# Shaping a minibinder against an mRNA interferase

The target is an mRNA interferase from Eubacteriales.

Target sequence: MTTFNKYDVIFGEFPDNDGSIQSGYRPGIVIQNNIGNKYSPTLIVMPLTSRLKNLEQATHLFIKHSKENGLKRDSILLAEQISTINKEKAKKIGHIEDRMLQKDIFKCFIYSAAYGERDADLKELKMS

Starting minibinder: SKILEEVRELAKEIGYEKSSFYRFVAEEIRSGKYSNSELIKMYEEMYPYGEDKVKKFLEKLIEILKKYA

Every structure and binding outcome here comes from computation, and none has been measured.

## The second helix and the loops

What is the expected outcome of swapping binder arginine 23 to histidine, given that the arginine only grazes target Leu61 and Asp104? Binding is probably unchanged, and the starting design remains the current lead. His23 makes no lasting target contact, but there seems to have been little to lose.

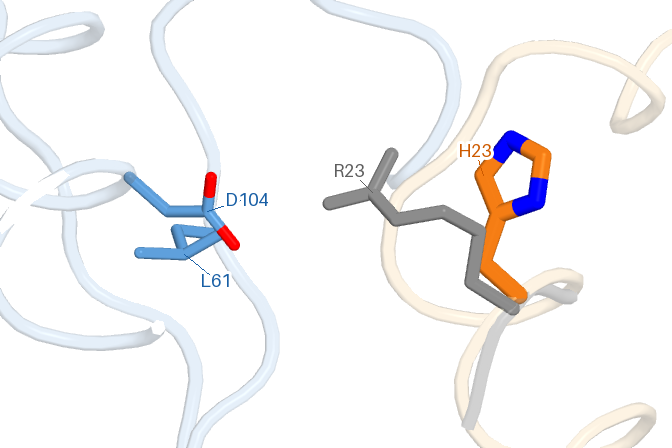
Arginine 23 to histidine near target Leu61 and Asp104, with the old side chain gray, the new one orange and the target's residues blue. The close-ups each come from a single predicted structure, whose polar contacts are dashed; some don't hold up in repeat predictions, and the text doesn't count them.

Are binder phenylalanine 21 to tyrosine and glutamate 51 to lysine expected to enhance or reduce affinity? Phe21 rests on target Leu55 and Phe62. Glu51 lies against target Arg51 and Lys53, forming a salt bridge to the arginine and a backbone hydrogen bond with Leu52.

The pair is expected to reduce affinity sharply, and the mutant cannot be placed reliably on the target. A hydroxyl in a greasy patch could be responsible, as could a positive charge beside two others.

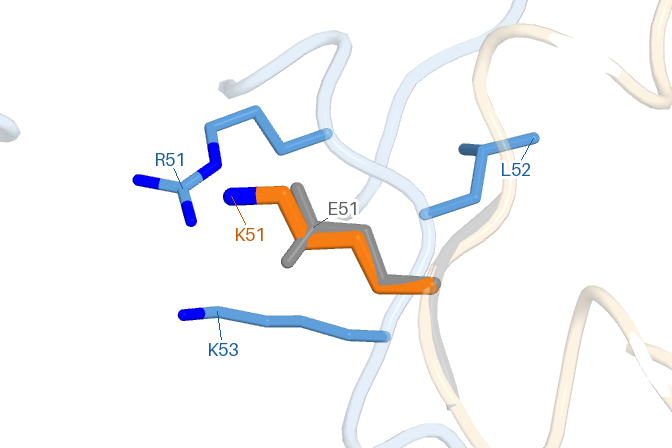
Glutamate 51 to lysine beside target Arg51, Leu52 and Lys53, with the mutant laid onto the earlier design's pose.

Binder Gly15 just brushes target Glu56. Is glycine 15 to aspartate favourable or unfavourable? The prediction is unfavourable. Asp15 is equally marginal, but its surroundings shift: binder Ser20 gains a backbone hydrogen bond with target Leu55 and binder Lys53 pairs with Glu56, while binder Tyr16 and Val54 come off Leu55. The loop may need glycine's flexibility to keep that leucine covered.

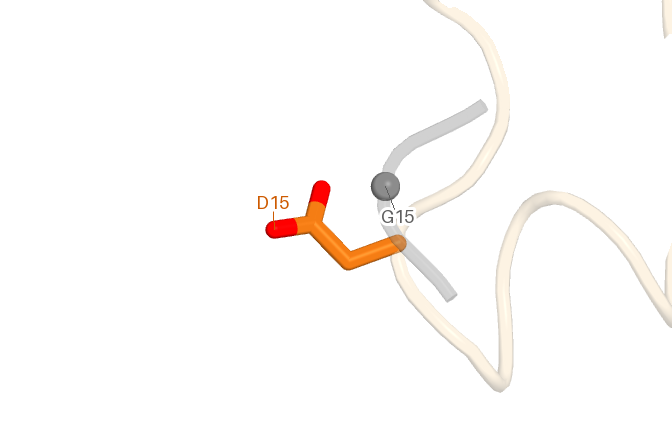
Glycine 15 to aspartate, with no target residue close enough to draw.

What should we expect from binder tyrosine 16 to arginine, where the ring lies against target Leu55 and Glu56? Binding is probably much weaker, and no dependable pose emerges. Although arginine could pair with the glutamate, it is likely a poor substitute for a flat ring against the leucine.

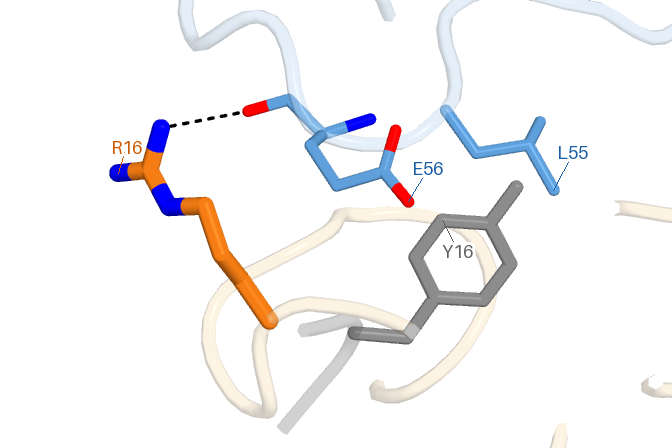
Tyrosine 16 to arginine beside target Leu55 and Glu56.

## Along the target's Leu52 loop

Binder Tyr49 sits against target Leu52 and Arg73, hydrogen bonding to the arginine and, backbone to backbone, to the leucine. Would tyrosine 49 to isoleucine raise or lower affinity? It is expected to lower it, and the mutant's placement is uncertain. Isoleucine has neither a ring to lay against Arg73 nor a polar tip to bond with it, which may explain the loss.

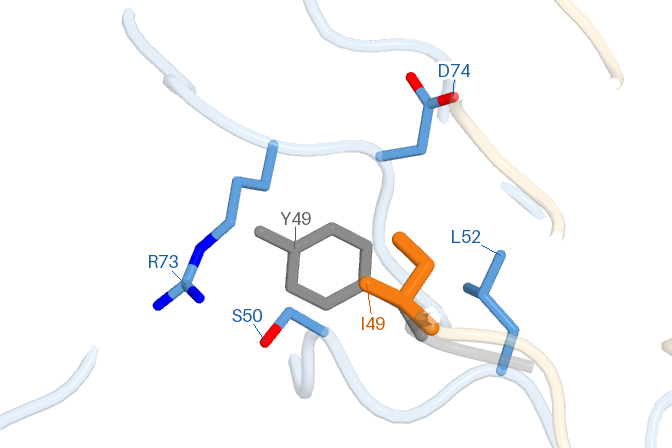
Tyrosine 49 to isoleucine among target Ser50, Leu52, Arg73 and Asp74.

Is binder glutamate 51 to aspartate favourable, shortening the side chain that reaches target Arg51 and Lys53? It is predicted to be favourable, and this mutant becomes the current lead.

Asp51 keeps the backbone bond with Leu52 and the contact with target Lys53, but gives up the salt bridge to Arg51. Elsewhere, the binder's own Lys53 pairs with target Glu56, and binder Tyr16 leaves that glutamate. The shorter acid may seat the loop better while still suiting its positively charged neighbours.

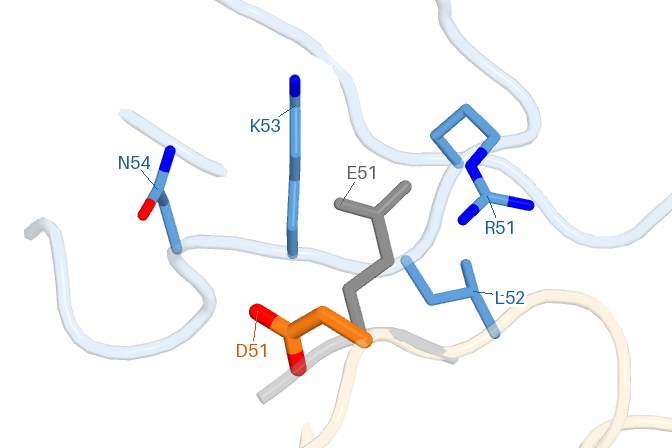
Glutamate 51 to aspartate beside target Arg51, Leu52, Lys53 and Asn54.

What is the likely outcome of combining binder tyrosine 16 to histidine, phenylalanine 21 to leucine and glutamate 28 to tyrosine? In the current lead, Tyr16 rests on target Leu55, Phe21 on Leu55 and Phe62, and Glu28 has no regular partner.

Binding is probably diminished. His16 trades Leu55 for a hydrogen bond to Glu56, Leu21 keeps the phenylalanine's partners, and Tyr28 skims target Lys64. Binder Ser19 and Ser20 pick up Leu55 as Val54 loses it, and binder Met42 reaches Lys64. Poorer hydrophobic cover for Leu55 is a plausible cause, though no swap can be singled out.

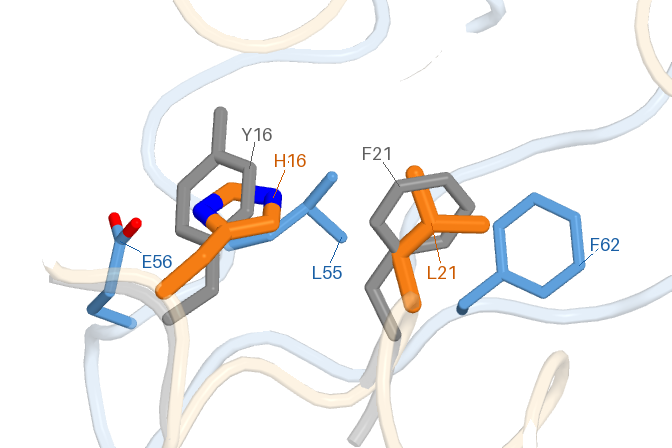
Phenylalanine 21 to leucine and tyrosine 16 to histidine near target Leu55, Glu56 and Phe62.

Should binder glycine 50 to alanine, at the fringe of target Leu52, enhance or reduce affinity? It is expected to do neither, so the current lead stands. Ala50 stays on that fringe, and binder Tyr49 no longer presses against Leu52. There appears to be room for a methyl group, but no reward for it.

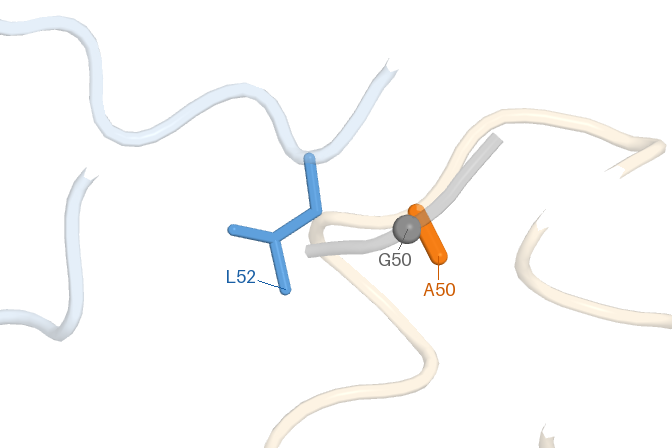
Glycine 50 to alanine beside target Leu52.

## Outside the contact surface

Are binder leucine 39 to glutamine and alanine 69 to glutamine favourable or unfavourable, when neither residue holds a target contact? The pair is predicted to be favourable, and both swaps enter the current lead. The glutamines also stay clear of the target, though binder Met42 now lies against target Lys64. A subtle adjustment of the third helix is possible, but the contacts do not settle the cause or which swap matters.

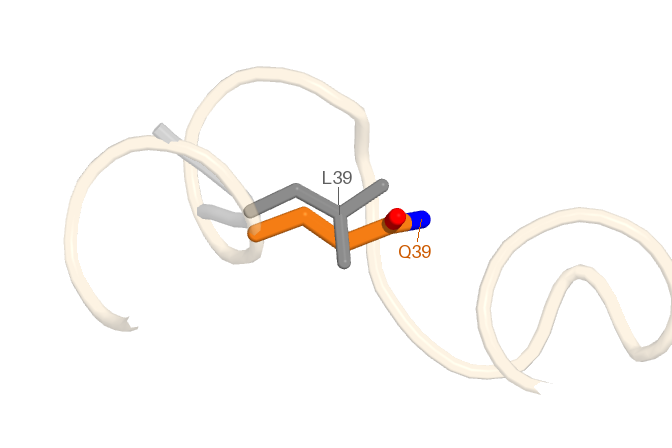
Leucine 39 to glutamine, with no target residue within drawing range.

What outcome is expected from binder lysine 66 to arginine, a fourth-helix position with no target partner? Binding is probably unchanged, and the swap is not kept. Arg66 preserves the charge and likewise finds no partner, so the interface presumably feels little difference.

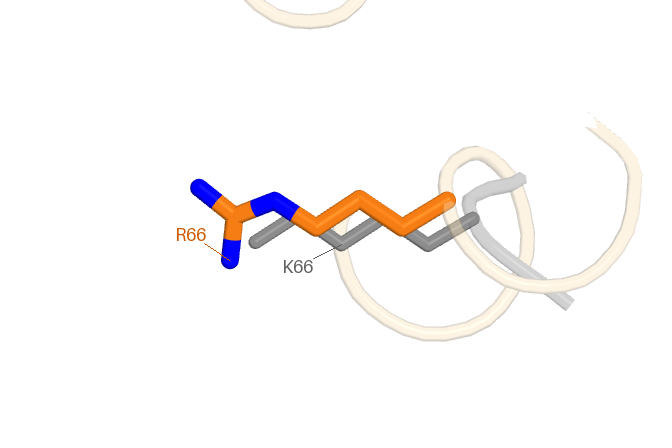
Lysine 66 to arginine, with no target residue near enough to show.

## The binding face and its surroundings

Binder Phe24 lies on target Phe62 and Lys64, while Tyr49 engages Leu52 and Arg73. Would phenylalanine 24 to glutamate with tyrosine 49 to methionine strengthen or weaken binding? The expectation is much weaker binding.

Glu24 touches only Phe62. Met49 keeps the backbone bond and rests on target Ser50 and Leu52, but loses Arg73. Target Lys64 gains a salt bridge from binder Glu28 and loses Met42. Either the charge against Phe62 or the missing hold on Arg73 could be costly.

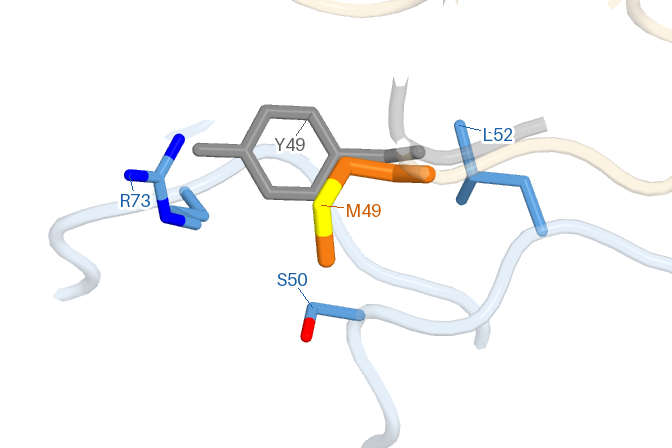
Tyrosine 49 to methionine among target Ser50, Leu52 and Arg73.

Is binder aspartate 51 to leucine favourable, where the aspartate touches target Lys53 and shares a backbone bond with Leu52? It is predicted to be strongly unfavourable, with no trustworthy pose. Alongside the glutamate and aspartate results, this suggests that the site wants a negative charge, preferably on a short side chain.

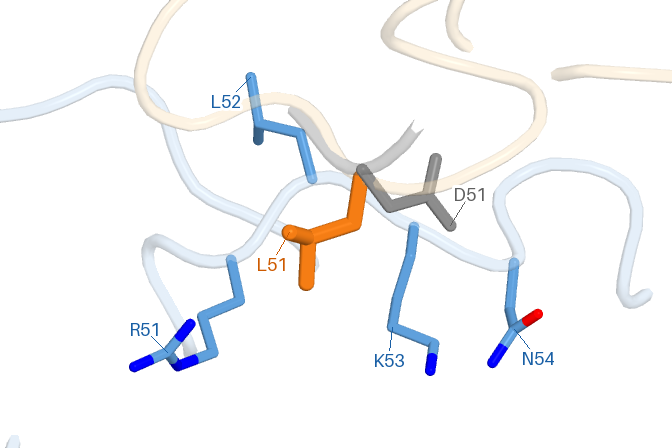
Aspartate 51 to leucine beside target Arg51, Leu52, Lys53 and Asn54.

What should follow from binder glutamate 45 to aspartate together with lysine 66 to arginine, neither position having a steady target contact? Binding is probably about the same, and the current lead stays. The new residues also remain unengaged, and keeping both charges likely makes these mild changes.

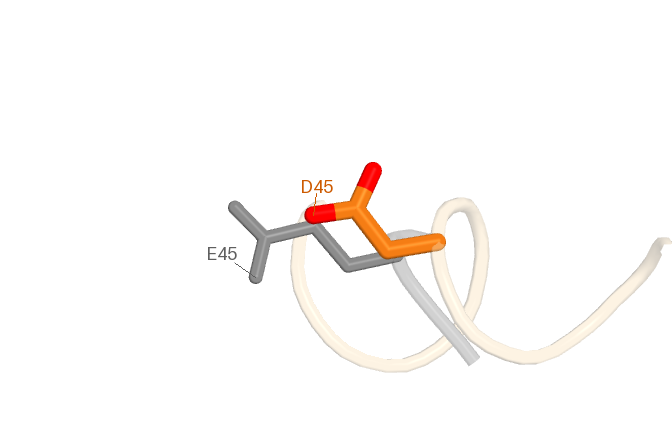
Glutamate 45 to aspartate, with no target residue close enough to appear.

Are binder methionine 42 to lysine, tyrosine 49 to histidine and lysine 53 to leucine expected to enhance or reduce affinity? Met42 rests on target Lys64, Tyr49 holds Leu52 and Arg73, and binder Lys53 forms a salt bridge with target Glu56.

Together they are expected to reduce it greatly. Lys42 and Leu53 hardly reach the old partners. His49 keeps both hydrogen bonds and touches Leu52, but no longer lies against Arg73. Binder Asp51 gains a hydrogen bond to the backbone of target Asn54, while binder Val54 leaves Leu52. Repulsion from Lys64, the missing salt bridge and the smaller ring may each contribute.

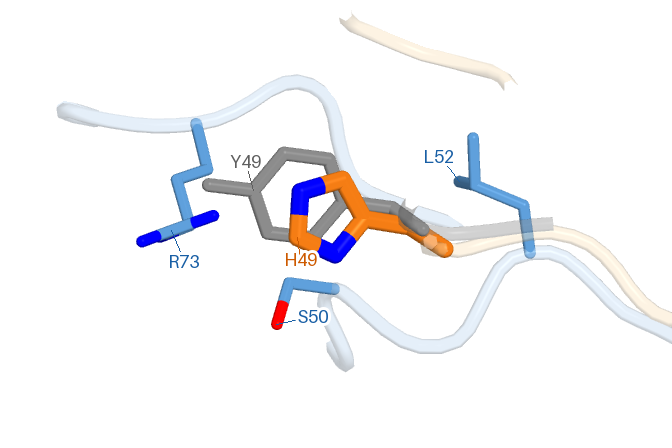
Tyrosine 49 to histidine among target Ser50, Leu52 and Arg73.

Binder Ser20 sits against target Leu61 and hydrogen bonds to the backbone of Phe62, while Phe21 covers Leu55 and Phe62. Is serine 20 to tyrosine with phenylalanine 21 to valine favourable or unfavourable? The prediction is very unfavourable, and the binder's position becomes uncertain. Tyrosine may be too bulky for serine's close approach, and valine too small to fill the phenylalanine's place.

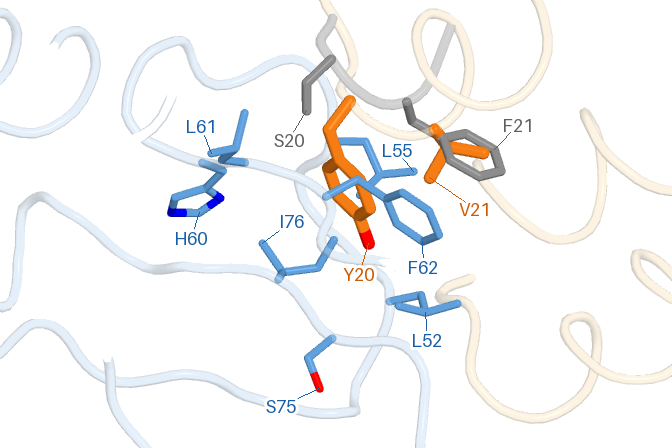
Serine 20 to tyrosine and phenylalanine 21 to valine, laid onto the earlier design's pose near target Leu52, Leu55, Leu61 and Phe62.

What is the expected outcome of binder isoleucine 14 to phenylalanine, glutamate 45 to aspartate and glycine 50 to alanine? The first two have no regular target contact, and Gly50 only skims Leu52.

Binding is probably improved, and all three join the current lead. Phe14 and Asp45 stay off the target, Ala50 still skims Leu52, and binder Tyr49 eases off that leucine, so the contacts do not explain the gain. The swaps at 45 and 50 looked neutral earlier, hinting at Phe14, but it is never tested alone.

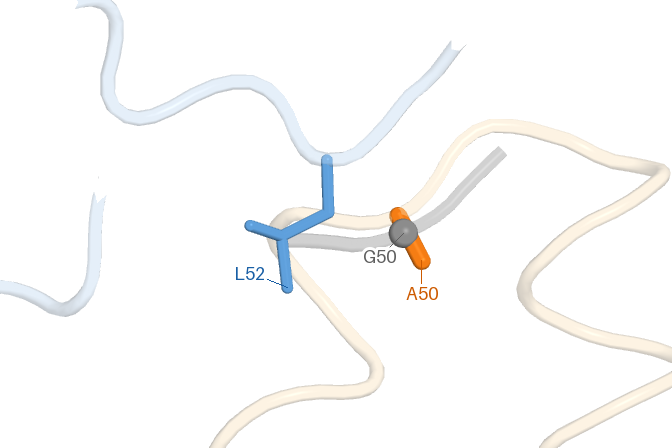
Glycine 50 to alanine next to target Leu52.

## The whole interface

That mutant is the best overall, with a confidently modelled interface and far better predicted binding than the start. It carries Phe14, Gln39, Asp45, Ala50, Asp51 and Gln69.

Final minibinder: SKILEEVRELAKEFGYEKSSFYRFVAEEIRSGKYSNSEQIKMYEDMYPYADDKVKKFLEKLIEILKKYQ

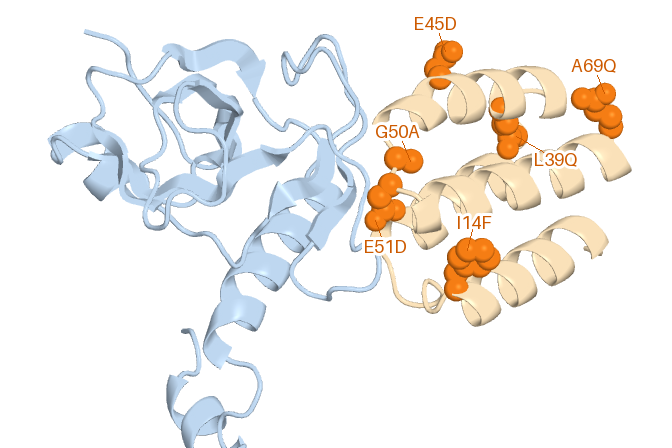
The final complex, with the target pale blue, the binder pale orange and side chains that differ from the start as orange spheres.

The predictions favour a hydrophobic face over target Leu52, Leu55 and Phe62, supplied by aromatic rings at binder positions 16, 21 and 24, together with Met46 and Val54. They also favour keeping a small serine at 20 to reach the Phe62 backbone, tyrosine at 49 for Arg73, and aspartate at 51 beside target Lys53. Binder residues 49 and 51 both bond to the backbone of Leu52.

At the rim, binder Met42 meets target Lys64, and binder Lys53 pairs with Glu56. Binder Arg23 pairs with target Asp104 in the final model, though it looked dispensable at the start.

The predictions argue against replacing the aromatic rings with charged or smaller side chains, putting aspartate at 15, or removing the acid at 51. Bulk at 20 is also suspect, though tested only in combination. Positions off the binding face are worth exploring, since predicted gains also come from mutants whose swaps make little or no contact with the target.